# Reading a minibinder interface on a hydrogenase maturation protease

A tyrosine on a loop marks the binding site on this hydrogenase maturation protease from Eubacteriales, offering both an aromatic face and a hydroxyl group. A 67-residue minibinder lays a helix against that loop and runs its first strand along neighbouring loops. All structures and binding outcomes described here come from computation, not measurement.

Target sequence: MNVKIIAIGNPIMMDDGVGISVVKELEEWLIKKEIEIIIGETDMDYCMDYIVDGDFIIIIDATNLGYEPCHVTTCPIRELDDDYRSGYSQHEMSILKGLTLYRKKVEGYFIGIEINTIKYGFELSDILQRGFMCICDNVKEEINKILRGSINA

Starting binder: RPPDDVKEFLIFTPNSGLVATVYAYQYGEEVEFEIVPDDPDQEIAEDEERELLAYLDEYYERKRREQ

Backbone model:
């Protein structure tokens, strides 16, 4: 099974870039697990160039689902739908549309990181900065759970 | 002439909520930006465009220093 991490977000919009920041922090750990890393930012066509049928993908991005900032959410990609008012960002919906349009046959998960602030800026909000290492630890645990579940399934 | 690299950013402006795509065209040490609203009937306000371009310039300056 070929596992790929796809980091999505906009690095000039503060917390909207948190998924990218997390994946960059975890880069060495992911490489040791032989997980391919794709820093897609908001370029969906770029992301699609690296996705092949049968890939197992983990999308990591920011969310605004109404949880406390720094909260980590995990769900199967197949459970993300087109319902209005989902709380997922526009670029999460764009990646899902891209998978459909390019007819990519993939399985995987979405890991969302709850934001505090979306504005022009290169730094995470103070709240996310303070919680950053906890976010990274939680994302690692979610990835480990996903990989254990894939092996057992 | 073709650029060395092209990068896309999906942007929503914080004040007006305009959704736009920014194309960043790399020409050697220079970067040129094109801002294209998703709705072709919309235009970005002059002050919002100036703000966005300032952040884009700073972003690419930071990337250059990292190299």
């Amino acid at each position: 099974m070929n596992v790929k991490i796809i980091a999505i977000g906009n690095p000039i919009m503060m917390d909207d870039g948190v998924g990218i920041s997390v994946v960059k922090e975890l880069e060495e750990w992911l490489i040791k697990k032989e997980i391919e890393i794709i820093i897609g930012e908001t370029d969906m066509d770029y992301c699609m160039d690296y996705i092949v049928d049968g890939d197992f993908i983990i999308i990591i991005d920011a969310t605004n689902l109404g949880y406390e900032p720094c909260h980590v959410t995990t769900c199967p990609i197949r459970e993300l739908d087109d319902d209005y008012r989902s709380g997922y960002s526009q670029h999460e919906m764009s990646i899902l549309k891209g998978l459909t349009l390019y007819r990519k046959k993939v399985e995987g998960y979405f890991i969302g990181i709850e934001i505090n602030t979306i504005k022009y800026g290169f730094e995470l909000s103070d709240i996310l900065q303070r919680g950053f290492m906890c976010i990274c630890d939680n994302v690692k645990e979610e990835i480990n759970k996903i990989l254990r579940g894939s092996i057992n399934a | 002439r073709p650029p060395d690299d092209v990068k896309e950013f999906l942007i929503f402006t914080p004040n007006s909520g305009l959704v736009a795509t920014v194309y960043a065209y790399q020409y050697g040490e220079e970067v040129e930006f094109e801002i294209v609203p998703d709705d072709p009937d919309q235009e970005i306000a002059e002050d919002e465009e100036r703000e966005l371009l300032a952040y884009l310039d700073e972003y690419y300056e930071r990337k250059r220093r990292e190299q």

Each mutant is made from, and compared with, the working design, meaning the best so far. Residues belong to the binder unless marked as the target's.

## L10F and L52F

Q: What happens when a strand leucine and a helix leucine both become phenylalanine?

A: Computed binding goes down. Leu10 makes backbone hydrogen bonds to target Asn10 and Thr42, while Leu52 rests against target Tyr120. The mutant has no reliable pose, so crowding by either ring is only a possibility.

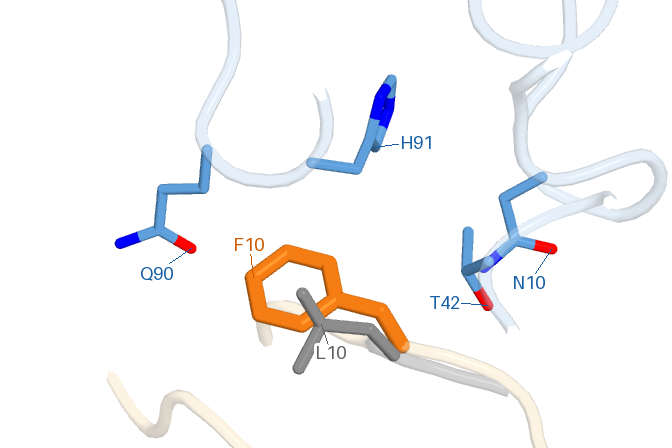
L10F overlaid on the earlier pose, with the old side chain gray, the new one orange, and target Asn10, Thr42, Gln90 and His91 blue. Here and below, any dashes link polar atoms that lie close in one sampled model; a bond that most other predictions lack is treated as absent in the text.

## K7I and L52F

Q: How does Phe52 fare alongside an isoleucine at strand position 7?

A: This mutant is a poorer predicted binder, and its placement is uncertain. Isoleucine cannot replace Lys7's salt bridge to target Glu41, and phenylalanine may fit less well than leucine beside target Tyr120.

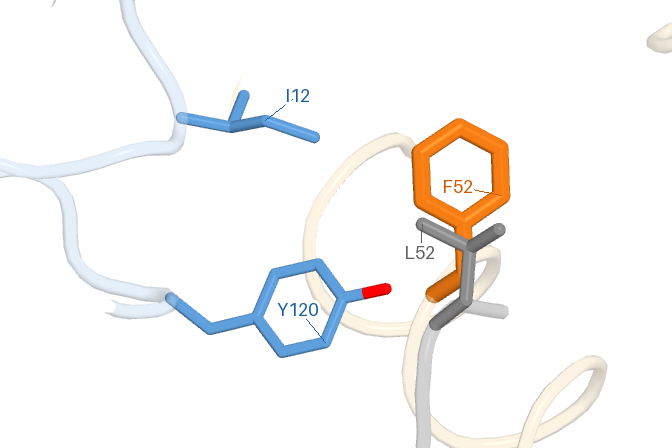
L52F beside target Ile12 and Tyr120.

## L52R and Y59W

Q: What do arginine and tryptophan do in the helix?

A: They bring a predicted loss, with no dependable structure. Tyr59 touches target Pro11, Ile12 and Phe122 and hydrogen-bonds to target Glu41. Tryptophan is bulkier and lacks the hydroxyl, while Arg52 puts a charge where leucine meets target Tyr120. Either could be responsible.

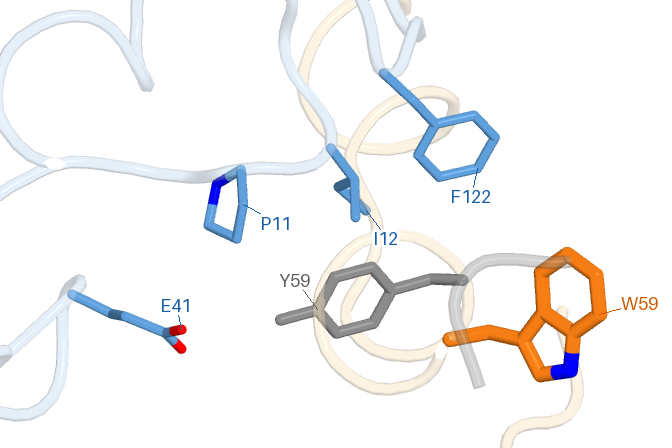
Y59W overlaid on the earlier pose, among target Pro11, Ile12, Glu41 and Phe122.

## F9H and L52Y

Q: How do polar rings at strand position 9 and helix position 52 compare?

A: The mutant is predicted to bind worse, and its contacts are unresolved. Histidine is less hydrophobic than Phe9, which lies against target Pro11. Tyr52 may also be a poor substitute for leucine's compact, nonpolar contact with target Tyr120.

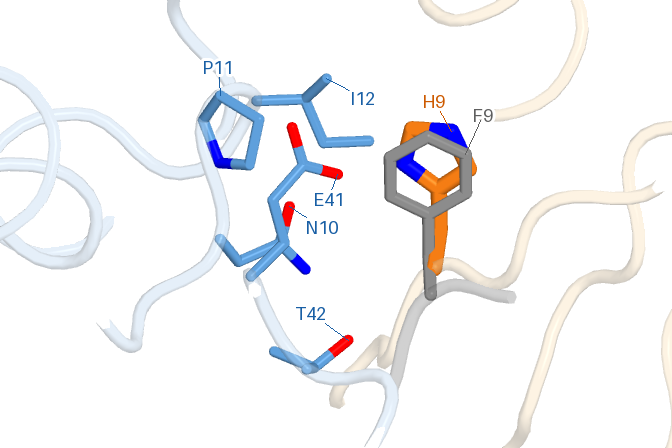
F9H overlaid on the earlier pose, near target Asn10, Pro11 and Ile12.

## L10F and F12K

Q: What follows when the strand takes phenylalanine at 10 and lysine at 12?

A: Computed binding goes up, and this becomes the working design. Phe10 keeps leucine's backbone bonds and its contact with target Thr42, and also reaches target His91 and Ser94. Lys12, like the phenylalanine before it, only grazes target Met13, and Tyr55 loses touch with target Gly121. The ring's reach may help here, but neither mutation can be credited alone.

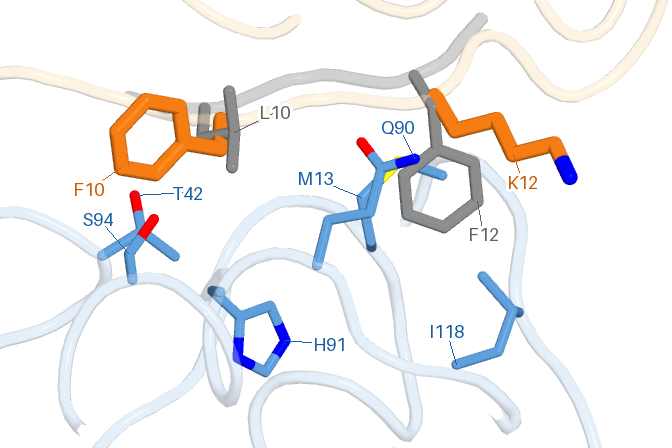
L10F and F12K with target Met13, Thr42, His91 and Ser94.

## P14Y and Y59K

Q: What if a loop gains a tyrosine while the helix trades one for lysine?

A: The predicted loss is large, and no trustworthy pose emerges. In the working design, Pro14 nestles against target Met13, Lys119 and Tyr120, and its rigidity may shape the binder's loop. Lys59 could in principle pair with target Glu41, but has no ring to cover target Pro11, Ile12 and Phe122.

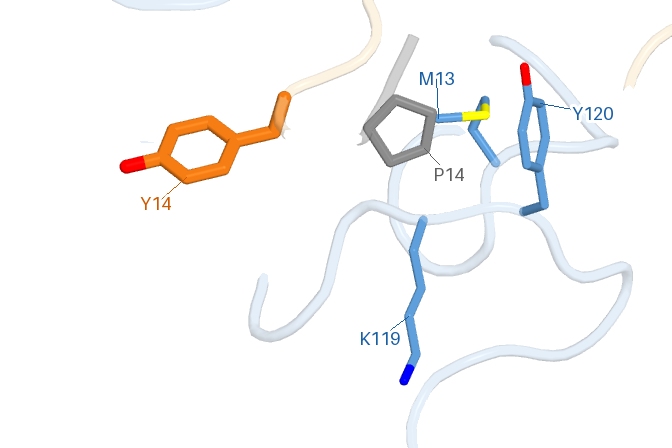
P14Y overlaid on the earlier pose, beside target Met13, Lys119 and Tyr120.

## E8M and Y60F

Q: How do methionine in the strand and phenylalanine in the helix change things?

A: The mutant is a better predicted binder, and both mutations carry forward. Glu8 holds a negative charge near target Asp43 and Asp45. Met8 lies against both and keeps the backbone bonds to target Thr42 and Asp43, plausibly relieving repulsion. Lys63 gains a salt bridge to target Glu41, though it also nears the like-charged target Lys24. Position 60 makes no lasting contact before or after, but an indirect contribution remains possible.

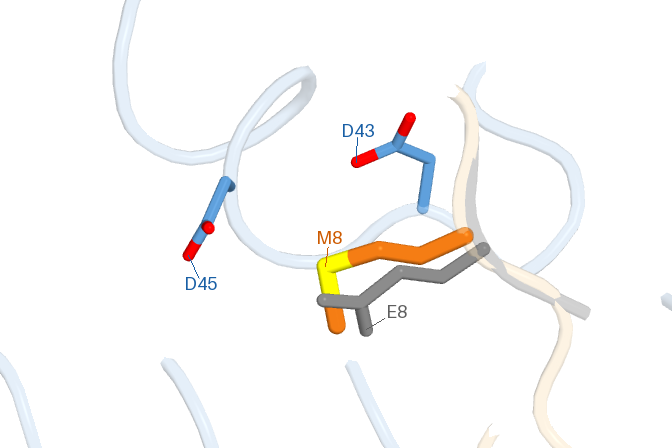
E8M next to target Asp43 and Asp45.

## Y55I and R62T

Q: What is the effect of two smaller, branched side chains in the helix?

A: Computed binding drops sharply. Ile55 retains tyrosine's contacts with target Tyr120 and Phe122 and adds target Ile12, but Thr62 gives up arginine's contact with target Phe122. Tyr59 also stops leaning on target Glu41. Lost aromatic surface may matter, as may the low helix preference of threonine.

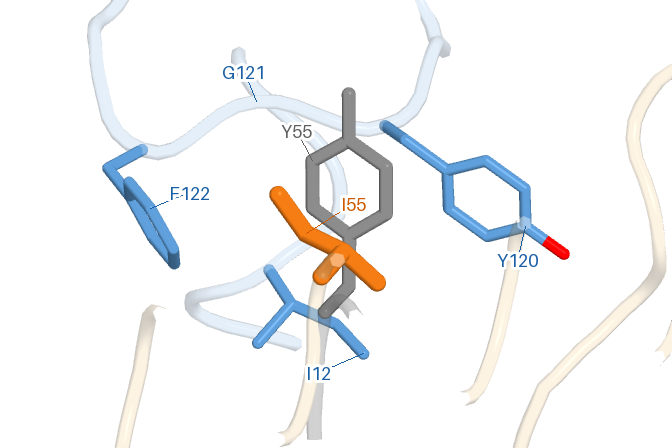
Y55I among target Ile12, Tyr120, Gly121 and Phe122.

## K7Y and R62E

Q: What comes of replacing a positive charge in both strand and helix?

A: This mutant is predicted to bind far more weakly and cannot be placed with confidence. Tyrosine cannot form Lys7's salt bridge to target Glu41. Glu62 is shorter than the arginine that lies along target Phe122, and extra negative charge may be unwelcome at a partly acidic site.

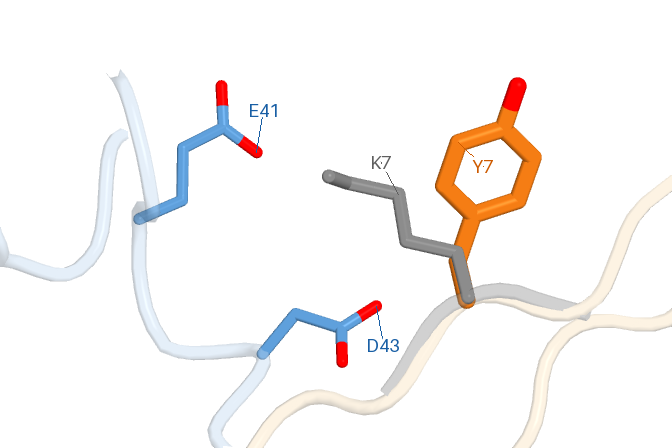
K7Y overlaid on the earlier pose, near target Glu41 and Asp43.

## L52D and K63R

Q: How does the helix respond to aspartate at 52 and arginine at 63?

A: The result is a much poorer predicted binder, without a settled pose. Arginine preserves the charge that Lys63 presents to target Glu41. Aspartate, short and charged where leucine meets target Tyr120, is therefore the likelier cause, though it is not tested alone.

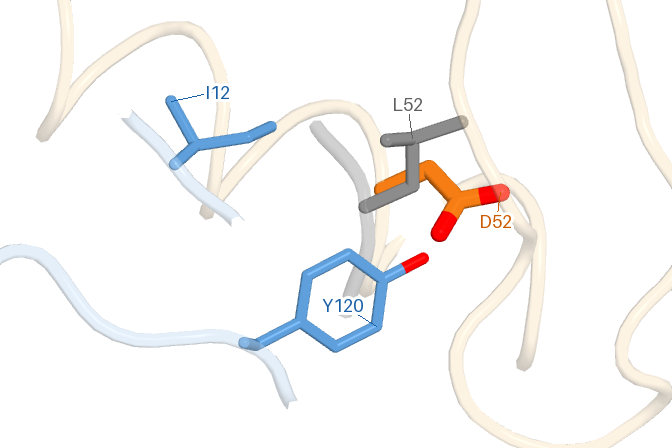
L52D overlaid on the earlier pose, beside target Ile12 and Tyr120.

## E51Y and R62W

Q: What happens when two charged helix residues become aromatic?

A: Predicted binding is far worse. Glu51 touches target Tyr120 and Arg62 touches target Phe122, probably through their flexible carbon chains. Rigid rings may not fit the same spaces, although the mutant gives no reliable structure to check.

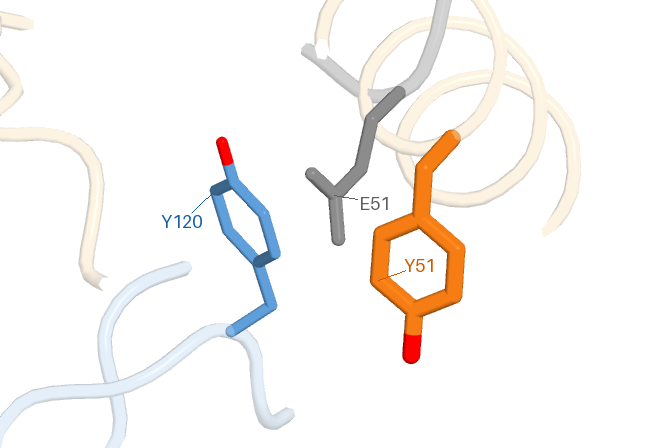
E51Y with target Tyr120.

## F10T and R62W

Q: How does Trp62 fare with threonine at strand position 10?

A: A large predicted loss follows, and the binding mode is unclear. Threonine has less surface than Phe10 to offer target Thr42 and Glu92. Tryptophan again replaces the arginine beside target Phe122, which casts suspicion on R62W without isolating it.

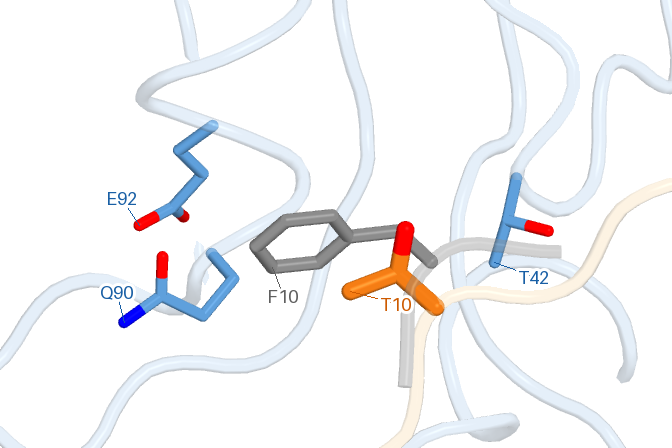
F10T near target Thr42, Gln90 and Glu92.

## F10L and Y55K

Q: What if leucine returns to position 10 and lysine enters the helix at 55?

A: Computed binding falls steeply. Leu10 keeps the backbone bonds, while its side chain shifts from target Thr42 and Glu92 to target Gln90 and His91. Lys55 still reaches target Tyr120 and Phe122 and adds target Ile12. The contacts alone do not explain the fall, but a charge probably suits this nonpolar patch less than a ring does.

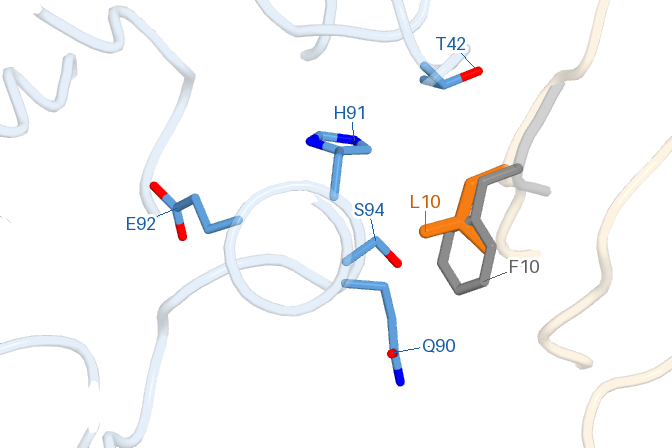
F10L with target Thr42, Gln90, His91 and Glu92.

## F10L and T13N

Q: What if Leu10 is paired with asparagine at strand position 13?

A: This mutant is predicted to bind more tightly and becomes the working design. Leu10 keeps the backbone bonds and target Thr42 but lets go of target Glu92. Whereas Thr13 only brushes target Tyr120, Asn13 settles against target Met13.

Nearby, Pro14 moves from target Met13 and Tyr120 to target Ile118, Asn15 hydrogen-bonds to that isoleucine's backbone, and Glu48 hydrogen-bonds to target Tyr120. This rearrangement may explain the gain, which belongs to the two mutations together.

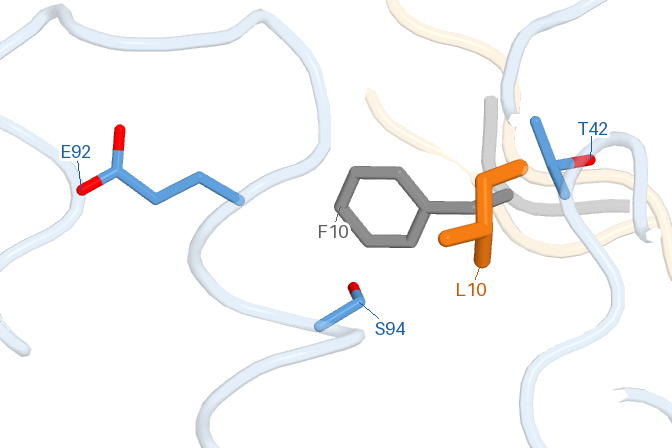
F10L beside target Thr42, Glu92 and Ser94.

## L10F and I11V

Q: What results from enlarging one strand residue and trimming its neighbour?

A: The mutant is predicted to bind worse. Phe10 meets target Gln90 and His91 but loses the backbone bond and side-chain contact with target Thr42. Met8 switches its backbone bond from target Asp43 to Thr42. Val11 touches target Met13, where Ile11 only skims target Asn10, Ile12 and Tyr120, and Tyr55 loses target Ile12. The strand seems to sit differently, suggesting that the value of Phe10 depends on its neighbours.

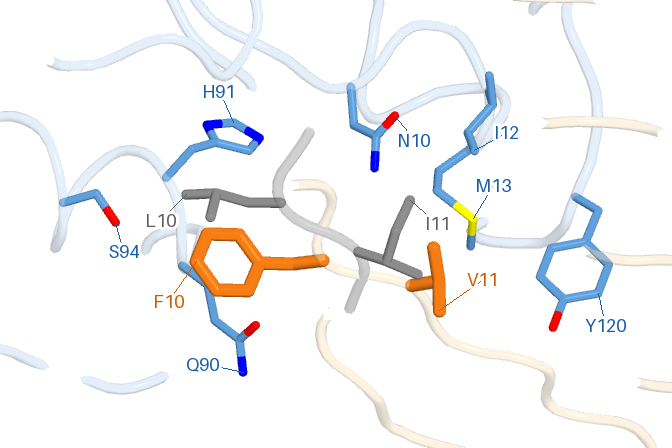
L10F and I11V with target Asn10, Ile12, Met13, Gln90 and His91.

## L10K and Y59A

Q: How do lysine in the strand and alanine in the helix perform?

A: They make a far poorer predicted binder with no convincing pose. Alanine can neither span target Pro11, Ile12 and Phe122 as Tyr59 does nor replace its hydrogen bond to target Glu41. Lys10 adds a charge where leucine meets target Thr42, which may cost something too.

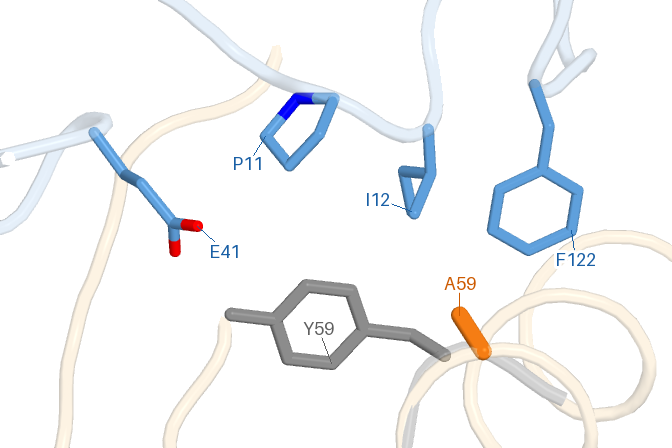
Y59A overlaid on the earlier pose, among target Pro11, Ile12, Glu41 and Phe122.

## F9W and E48T

Q: What do a larger ring at strand position 9 and a shorter residue at helix position 48 do?

A: Computed binding goes down a long way, leaving the new contacts unknown. Phe9 now touches target Asn10 and Thr42 only lightly, but that need not mean there is room for tryptophan. Threonine is probably too short to reproduce Glu48's hydrogen bond to target Tyr120.

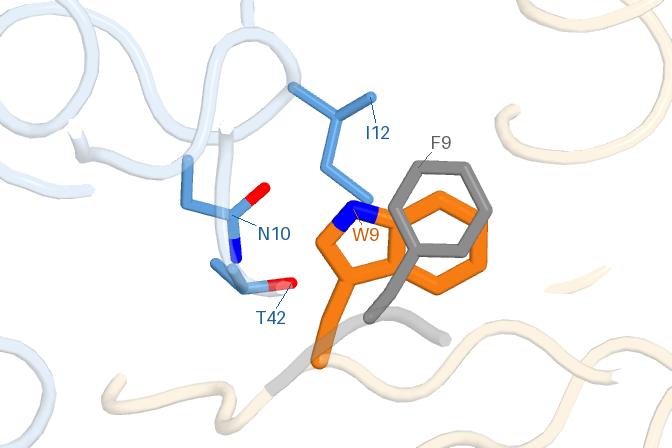
F9W near target Asn10, Ile12 and Thr42.

## L10Q and Y55L

Q: Where do glutamine in the strand and leucine in the helix leave the design?

A: It is predicted to bind much more weakly. Gln10 preserves leucine's contacts, whereas Leu55 keeps target Tyr120 and Phe122 but loses target Ile12 and Gly121. Asn13 gains a contact with target Tyr120. Isoleucine, lysine and leucine at 55 all accompany large losses, suggesting that tyrosine's broad ring matters, though each comes with a second mutation.

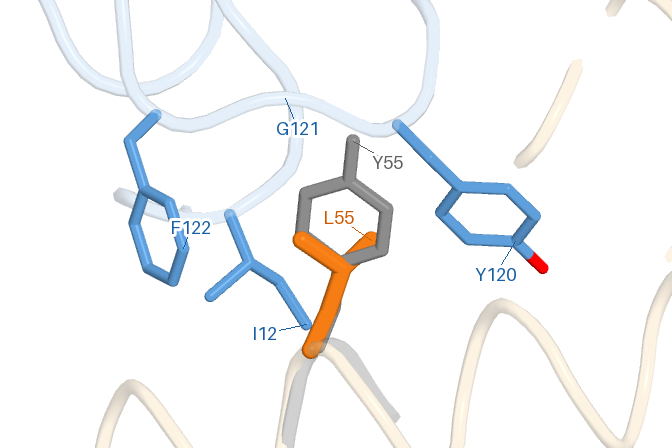
Y55L among target Ile12, Tyr120, Gly121 and Phe122.

## E8M, F12K, T13N and Y60F together

The best design overall carries these four mutations, with position 10 back at its original leucine. It is predicted to bind far better than the start, and its interface is modelled with confidence.

Final binder: RPPDDVKMFLIKNPNSGLVATVYAYQYGEEVEFEIVPDDPDQEIAEDEERELLAYLDEYFERKRREQ

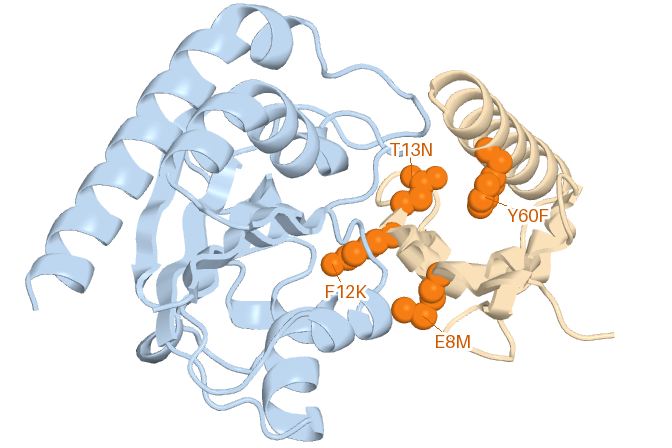
The whole final complex, with the target pale blue, the binder pale orange and side chains that differ from the start as orange spheres.

## What this target wants from a binder

Along the strand, the predictions favor backbone hydrogen bonds from positions 8 and 10 to target Asp43, Asn10 and Thr42. They favor lysine at 7 for target Glu41, uncharged methionine at 8, and a hydrophobic residue at 10, either leucine or phenylalanine depending on context. Asn13 meets target Met13, while Pro14 and Asn15 engage target Ile118.

Along the helix, they favor Glu48, Glu51 and a compact, nonpolar Leu52 around target Tyr120. Tyr55, Leu56 and Tyr59 cover the patch around target Ile12, with Tyr59 and Lys63 also bonding to target Glu41. The flexible Glu58 and Arg62 flank target Phe122.

Because the mutations come in pairs, the cautions are inferences: avoid an acid at 8, rings or charges at 52, replacing either tyrosine at 55 or 59, and giving up Lys7, Phe9 or Arg62.